Substitutions in an antibody Fv against a response regulator receiver protein

The target is a response regulator receiver protein from Desulfonatronovibrionaceae.

Target sequence: MARVLIVEDSVFQRTILKRIVQQSGHEAVEAASGREGLRKIDELQPDLILLDLLMPDINGFQVLQVLESKHVKTPVVVVTADVQETTRQKCQEHGVVELVNKPVNDEKMFEVLNNHLGSR

Starting heavy (HC) and light (LC) variable domains, each numbered sequentially: VH: EVQLVQSGAEVKKPGASVKVSCKASGYTTTDYPYHWVRQAPGQGLEWIGGIVPENGDTYYRRKFQGRVTMTADTSTSTVYMELSSLRSEDTAVYYCARVLSEDPYLGYPIAYWGQGTLVTVSS VL: DVQVTQSPSSLSASVGDRVTITCRSSQSIPSSSLLHHLSWYLHKPGKAPQLLIYDVLLLQSGVPDRFSGSGSGTDFTLTISSLQPEDFATYYCLQQQPGSSTFGQGTKVEIK

A model of the two together, with the target as the first chain:
Amino acid sequence: MARVLIVEDSVFQRTILKRIVQQSGHEAVEAASGREGLRKIDELQPDLILLDLLMPDINGFQVLQVLESKHVKTPVVVVTADVQETTRQKCQEHGVVELVNKPVNDEKMFEVLNNHLGSR
Amino acid sequence: EVQLVQSGAEVKKPGASVKVSCKASGYTTTDYPYHWVRQAPGQGLEWIGGIVPENGDTYYRRKFQGRVTMTADTSTSTVYMELSSLRSEDTAVYYCARVLSEDPYLGYPIAYWGQGTLVTVSS
Amino acid sequence: DVQVTQSPSSLSASVGDRVTITCRSSQSIPSSSLLHHLSWYLHKPGKAPQLLIYDVLLLQSGVPDRFSGSGSGTDFTLTISSLQPEDFATYYCLQQQPGSSTFGQGTKVEIK
């Protein structure tokens, strides 16, 4: 059982992701903003982060910037509605381990969680 | 767009009080924390204090403790700063400012600023 | 009480120069925090201050990427990679804690 932090400002999207994480047999922890997300990374040291890019006030790219600057090793999976190729490139440059487009497919997310929560 | 509109310039005599208002407009929908900052002629920025309108908590720089009172009217999205026992060195431009996010503590960072209110204290 | 000291107090520069301003706080960054509440502001006479950088390194929306912030412990830096005409102003760092905020004394950036 691993601890998965979900950083997403939409209640609807967070609820979907929480259900998937719990159905995978993992503990889901929620953050409704990038600032809350960074605080919970500090406090809880999650095993994986599911991160939305499109958030007000400390957006997902800014979260990635802080994590990189502080040498945080926790794997980050980006889950976003932003489908631009430049977004994919930026995620790769920040060391994001996988990018998943919204709307979230349950089977895809189960695969992603399994792939990144084995050995750290 | 968030806008902070302050009351107009004031001329006061030493010993008087001044009350400056700061009204939020635009898309402001919550009781975000506010700060008051001043700049005297030829000086840098000086933090005076702040207020959390949601619960009314105030925090004042020690220099101003006992002379400053900050209040908020959440129904009108307006905050106030009253400075009493005015002295000539209180001549300054007074700014209200709002934080960027809804931090539950007196907030961070200061992001949106009012236009400033010149308070002149002269005999 | 937190003390915040900027260096230099003023500098002269030309358009296109790289400019570096430092801020020293008497309180070091907590090692357990991903966020440290140190911000940078630009201020011109007759205008309201403008937020440039918050939490040491995060760029405020609408601020050009020639501005960057860095630092740790007690020492923090604002860098302007290529100074533009609109960047001649006074710059302030601000360190915030619950219930307390402290500005540095300011750094005036003047045209050479």
């Amino acid at each position: 059982m691993a601890r998965v932090l979900i950083v997403e400002d939409s209640v609807f999207q967070r609820t979907i992701l929480k259900r998937i994480v719990q159905q995978s047999g993992h503990e889901a922890v929620e953050a409704a903003s990038g600032r809350e997300g960074l605080r919970k990374i500090d406090e809880l040291q999650p095993d994986l982060i599911l991160l939305d890019l499109l958030m007000p006030d400390i957006n997902g790219f800014q979260v990635l910037q802080v994590l990189e600057s502080k040498h945080v090793k926790t794997p980050v999976v980006v889950v976003t509605a932003d489908v631009q190729e430049t977004t994919r490139q930026k995620c790769q440059e920040h060391g994001v381990v996988e990018l998943v487009n919204k709307p979230v497919n349950d089977e895809k997310m189960f695969e992603v969680l399994n792939n990144h929560l084995g050995s750290r | 767009e968030v806008q902070l509109v302050q009351s107009g310039a004031e001329v006061k005599k030493p010993g008087a009080s001044v009350k400056v208002s700061c009204k939020a407009s635009g898309y402001t929908t919550t009781d975000y924390p506010y700060h008051w900052v001043r700049q005297a002629p030829g000086q840098g920025l000086e933090w005076i204090g702040g207020i959390v309108p949601e619960n009314g908590d105030t925090y004042y720089r020690r220099k101003f403790q006992g002379r400053v009172t900050m209040t908020a009217d959440t129904s009108t999205s307006t905050v106030y700063m009253e400075l009493s026992s005015l002295r000539s060195e209180d001549t300054a431009v007074y700014y209200c400012a709002r934080v960027l996010s809804e931090d539950p503590y007196l907030g961070y960072p200061i992001a949106y600023w009012g236009q400033g209110t010149l308070v002149t204290v002269s005999s | 009480d937190v003390q915040v000291t900027q260096s230099p107090s003023s500098l002269s520069a030309s358009v296109g120069d790289r400019v570096t301003i430092t801020c020293r706080s008497s309180q070091s960054i907590p090692s357990s925090s991903l966020l440290h509440h140190l911000s940078w502001y630009l201020h011109k006479p007759g205008k309201a201050p403008q937020l440039l950088i918050y939490d040491v390194l995060l760029l405020q929306s609408g601020v050009p990427d020639r501005f960057s912030g860095s630092g740790s412990g007690t020492d923090f830096t604002l860098t302007i990679s290529s100074l533009q005409p609109e960047d001649f102003a006074t710059y302030y760092c601000l360190q915030q804690q619950p219930g307390s905020s402290t500005f540095g004394q300011g750094t005036k950036v003047e045209i050479k």

All structures and binding changes here are computed predictions rather than measurements.

The first mutant combines HC Pro109Trp and LC Ser32Arg. The proline only grazes target Arg35, and the serine only grazes target Asp42. Due to this pair, the predicted interaction is undermined, so the starting sequence remains the working design. The mutant cannot be placed reliably on the target, and neither substitution can be singled out.

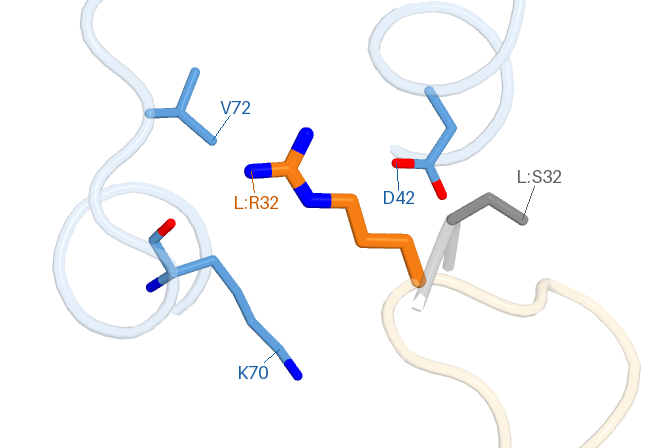
LC Ser32Arg overlaid on the earlier design's pose, with the old side chain gray, the new one orange, and target Asp42, Lys70 and Val72 blue. Dashes in these pictures mark polar contacts in a single prediction; the text goes by what most predictions agree on, which may be fewer bonds.

Next come LC Val56Ala and LC Leu57Ile in CDR-L2. The valine has no stable target contact, while the leucine rests against target Gln65 and forms a backbone hydrogen bond with it. Note that the pair is expected to strengthen the complex, and both are carried forward. Isoleucine keeps those contacts and also reaches target Val66. Its branching may fit this helix better, although a contribution from the alanine cannot be excluded.

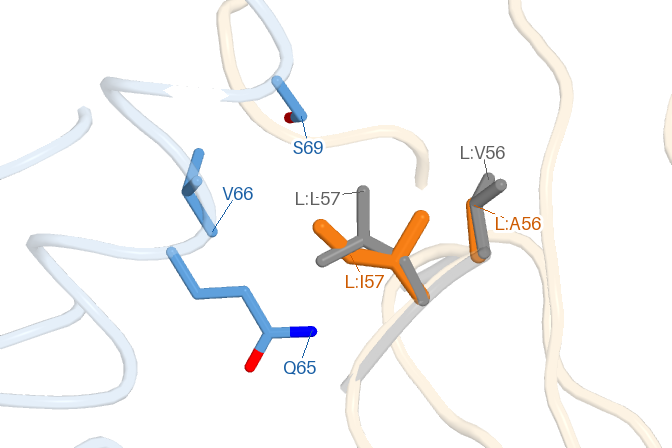
LC Leu57Ile and LC Val56Ala with target Gln65, Val66 and Ser69.

In CDR-L1, LC His36Asp replaces a histidine that lies against target Lys70 and hydrogen-bonds to it. Relative to the working design, the substitution greatly strengthens the predicted association, and it is kept. Aspartate forms a salt bridge with the lysine, and LC Ser33 gains contact with target Arg39. Giving the positive lysine a negative partner in place of a mostly neutral ring probably explains the gain.

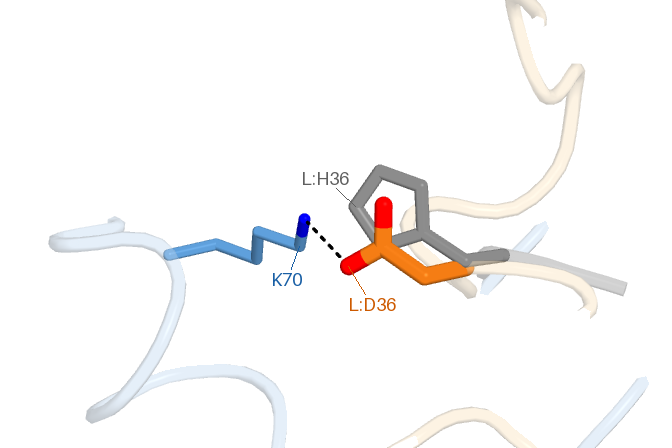
LC His36Asp with target Lys70.

LC Asp36Lys reverses the charge on the binder's side of that bridge to target Lys70. Due to this substitution, the modelled interaction is severely undermined, and aspartate stays. No dependable bound arrangement emerges, but a likely explanation is that repulsion between lysines replaces the attraction.

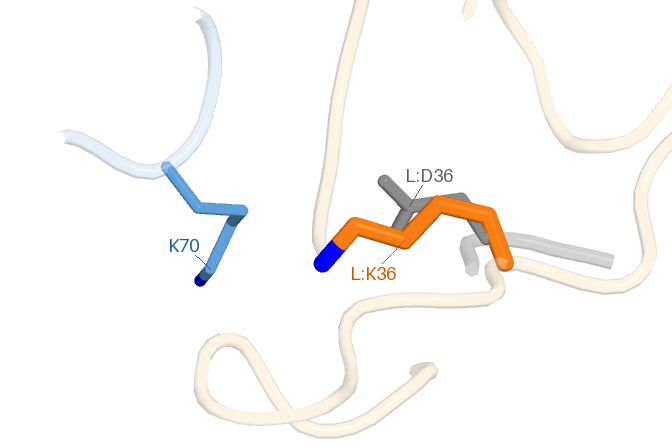
LC Asp36Lys with target Lys70.

LC Asp55Glu lengthens the CDR-L2 side chain that forms a salt bridge with target Arg35. Note that this is expected to strengthen the complex, so glutamate joins the working design. The bridge persists, while HC Ser101 gains a hydrogen bond to target Asp57 and LC Ser33 a backbone hydrogen bond to target Asp42. The extra methylene may let the charges pair while other loops settle more favorably.

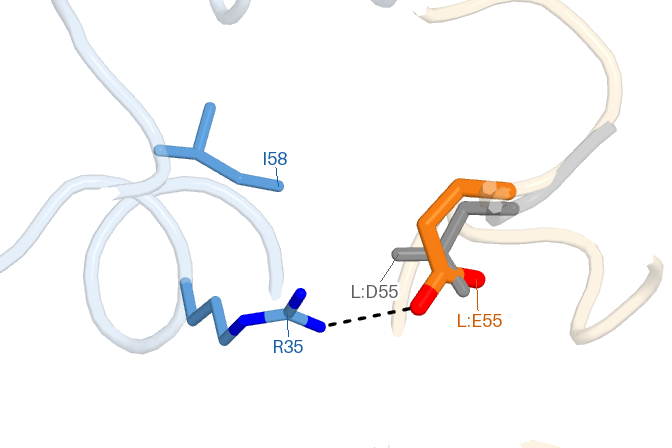
LC Asp55Glu with target Arg35 and Ile58.

LC Leu35Phe puts an aromatic ring in CDR-L1, where leucine now nestles among target Leu38, Ile58 and Val66. Relative to the working design, it weakens the predicted association and is set aside. Phenylalanine still meets target Leu38 but trades the other partners for Arg35 and Arg39, and the hydrogen bonds from HC Ser101 and LC Ser33 disappear. The ring seems too bulky for the hydrophobic patch that leucine occupies.

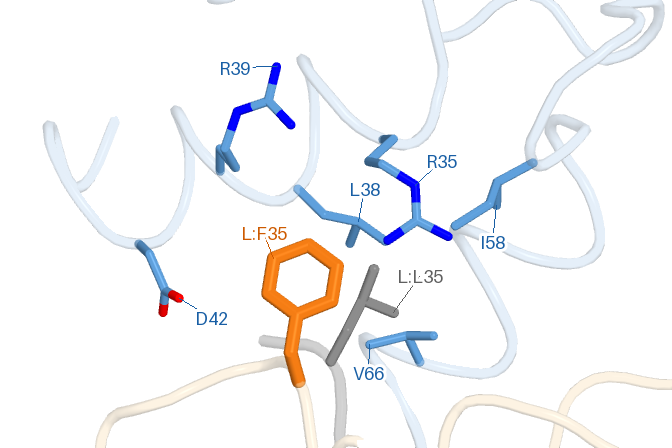
LC Leu35Phe with target Arg35, Leu38, Arg39, Asp42, Ile58 and Val66.

LC Asp36Ile exchanges the acidic partner of target Lys70 for a hydrocarbon side chain. Due to this exchange, the computed interaction is undermined, and aspartate is retained. Isoleucine hardly reaches the lysine. Backbone hydrogen bonds form from LC Ser31 and LC Ser33 to target Lys70, and from LC Leu34 to target Asp42. Meanwhile, LC Ser33 loses its bond to target Asp42, and LC Leu35 leaves target Ile58 and Val66. The new bonds apparently cannot make up for the lost salt bridge and packing.

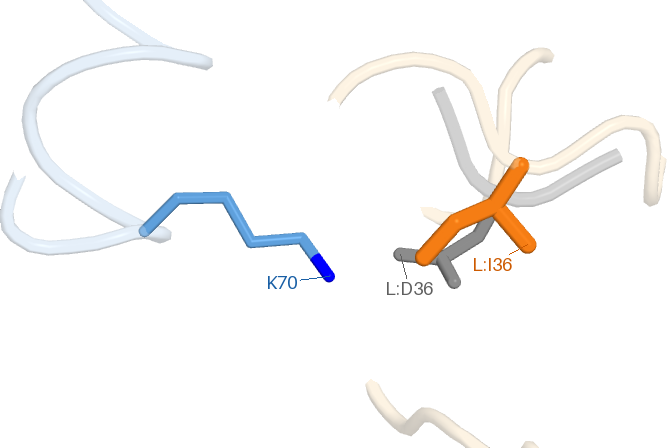
LC Asp36Ile with target Lys70.

LC Ser32Thr adds a methyl group to a CDR-L1 residue that just brushes target Asp42. Note that the complex is expected to be about as stable as before, so serine remains. Threonine makes only glancing contact with target Arg39, suggesting that this position is too peripheral for a small addition to matter.

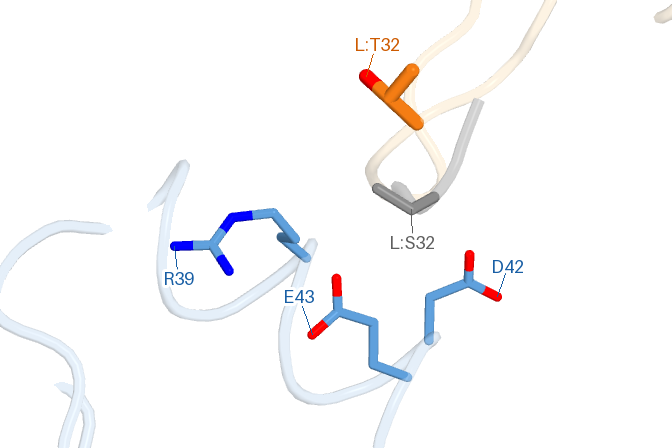
LC Ser32Thr with target Arg39, Asp42 and Glu43.

Next door, LC Ser33Ala removes the hydroxyl from a residue that has a backbone hydrogen bond with target Asp42. Relative to the working design, the predicted association is essentially unaltered, and the substitution is not kept. Alanine leans against target Arg39 instead, so one modest contact may be standing in for another.

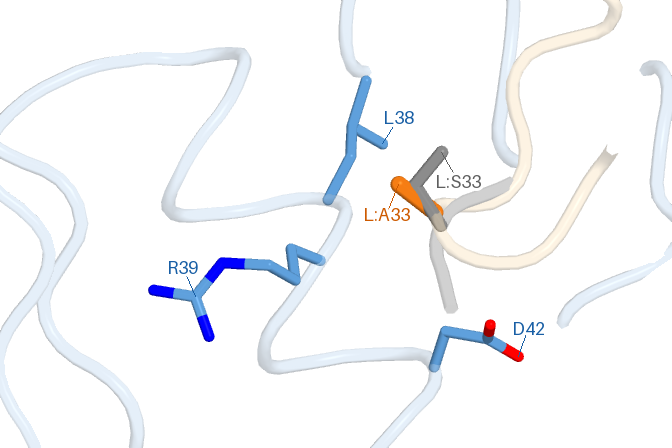
LC Ser33Ala with target Leu38, Arg39 and Asp42.

LC Ser32Asn and LC Leu34Trp are made together. The serine skims target Asp42, while the leucine sits against target Leu38, Ile41, Asp42 and Lys70. Due to the pair, the predicted interaction is badly undermined, and both are dropped. Asparagine scarcely meets target Arg39. Tryptophan keeps the leucine's partners and adds target Val72, but LC Ser33 loses its backbone hydrogen bond. The large indole may crowd the loop despite its wider reach, though this mutant does not separate the two substitutions.

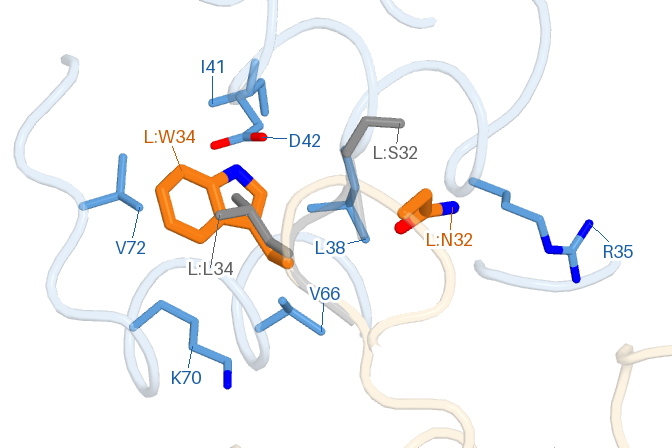
LC Leu34Trp and LC Ser32Asn with target residues including Leu38, Ile41, Asp42, Lys70 and Val72.

HC Glu54Lys reverses a charge in CDR-H2, at a residue with no lasting target contact. Note that this is expected to leave the complex about unchanged, and glutamate stays. Lysine finds no steady partner either, so the position is probably too far from the target for its charge to count.

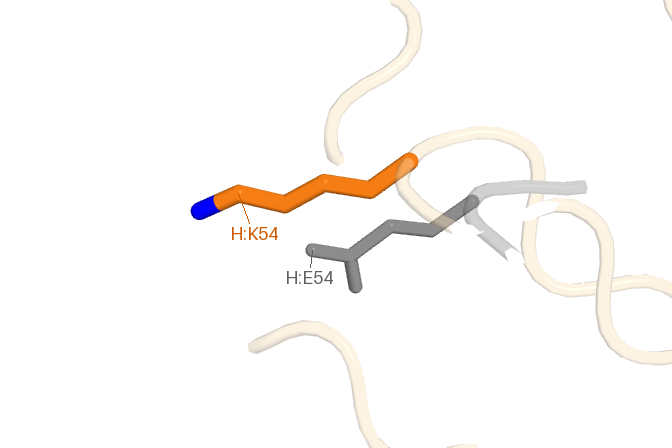
HC Glu54Lys, with no target residue near enough to be drawn.

Another mutant pairs LC Ser33Glu with LC Leu58Val. The serine makes the backbone hydrogen bond to target Asp42, and the CDR-L2 leucine spans target Ile58, Gln62, Gln65 and Val66. Relative to the working design, the pair greatly weakens the modelled association, and neither is kept. Glutamate only brushes target Asp42, and valine reaches only target Gln62. Hydrogen bonds from HC Ser101 to target Asp57 and from LC Tyr54 to target Gln62 vanish, as does contact between LC Leu35 and target Ile58. The shorter valine, repulsion between acids, or both could be responsible.

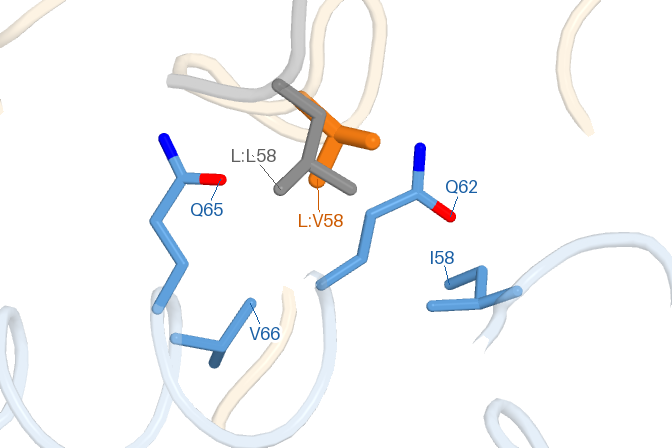
LC Leu58Val with target Ile58, Gln62, Gln65 and Val66.

LC Ser32Gly strips the side chain from the serine that lightly touches target Asp42. With this substitution, the predicted interaction is largely undisturbed, and the working design keeps serine. Glycine makes the same faint contact, which suggests, as threonine does, that the serine side chain contributes little.

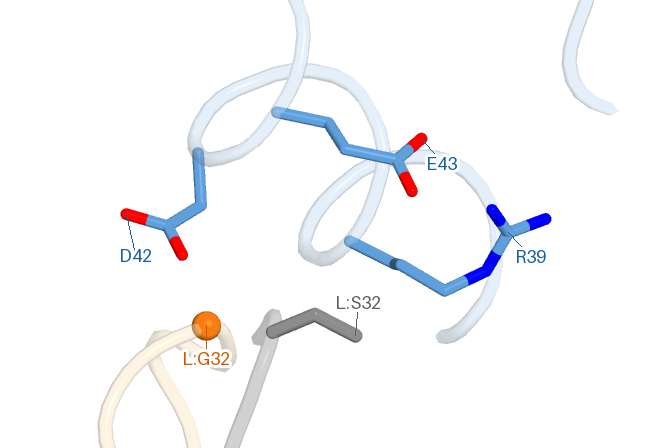
LC Ser32Gly with target Arg39, Asp42 and Glu43.

LC Leu35Tyr introduces a phenol ring where leucine contacts target Leu38, Ile58 and Val66. Note that this is expected to weaken the complex sharply, so leucine stays. The mutant's placement is too uncertain to read contacts from. By analogy with phenylalanine, the ring may fit poorly, and burying a hydroxyl among hydrocarbons could add a further cost.

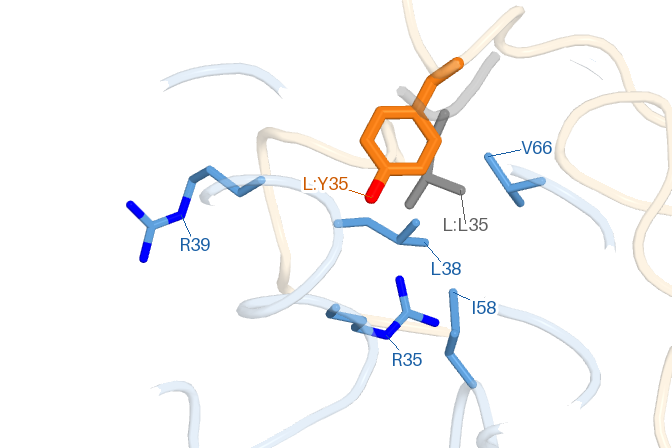
LC Leu35Tyr with target Arg35, Leu38, Arg39, Ile58 and Val66.

In CDR-H3, HC Leu100Tyr replaces a leucine resting against Asp57 in a target loop. Relative to the working design, the computed association is about the same, and leucine is retained. Tyrosine rests on the same aspartate, while HC Ser101 loses its hydrogen bond there. Either the ring compensates or that bond is worth little, and the contacts do not settle which.

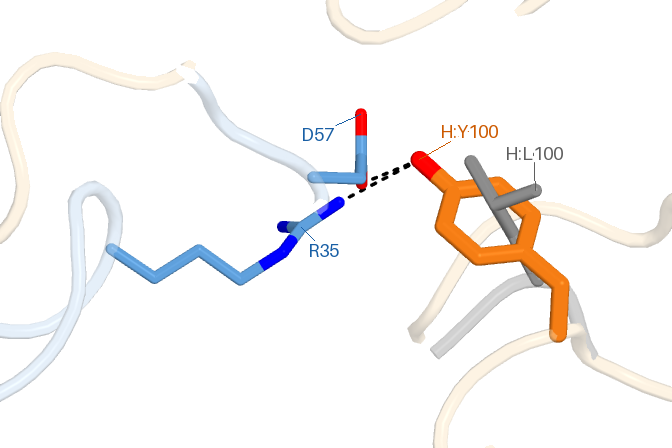
HC Leu100Tyr with target Arg35 and Asp57.

The best design overall carries LC His36Asp, LC Asp55Glu, LC Val56Ala and LC Leu57Ile, and is predicted to bind far better than the start.

Its sequences are: VH: EVQLVQSGAEVKKPGASVKVSCKASGYTTTDYPYHWVRQAPGQGLEWIGGIVPENGDTYYRRKFQGRVTMTADTSTSTVYMELSSLRSEDTAVYYCARVLSEDPYLGYPIAYWGQGTLVTVSS VL: DVQVTQSPSSLSASVGDRVTITCRSSQSIPSSSLLDHLSWYLHKPGKAPQLLIYEAILLQSGVPDRFSGSGSGTDFTLTISSLQPEDFATYYCLQQQPGSSTFGQGTKVEIK

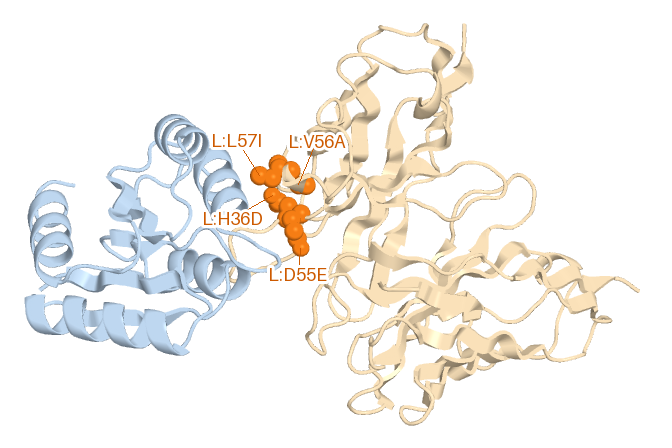
The whole final complex, with the target pale blue, the binder pale orange, and side chains that differ from the start as orange spheres.

Against this target, the predictions favor a light chain that offers acids to the basic residues and medium-sized aliphatic side chains to the hydrophobic surface. For target Lys70, they prefer LC Asp36 to histidine, isoleucine or lysine, and for target Arg35 they prefer LC Glu55 to the shorter aspartate. LC Leu34, LC Leu35, LC Ile57 and LC Leu58 cover target Leu38, Ile41, Ile58 and Val66, with the isoleucine favored in the company of LC Ala56. Framework residue LC Tyr54 hydrogen-bonds to target Asp57 and Gln62, and CDR-H3 adds contacts at target Asp57 and Arg35.

The predictions disfavor losing the acid at LC 36 or placing an aromatic ring at LC 35. Tryptophan at LC 34, valine at LC 58 and glutamate at LC 33 are also suspect, as are arginine at LC 32 and tryptophan at HC 109, though only on the evidence of double mutants. Small neutral replacements at LC 32 and LC 33, lysine at HC 54 and tyrosine at HC 100 are tolerated, with no expected gain in binding.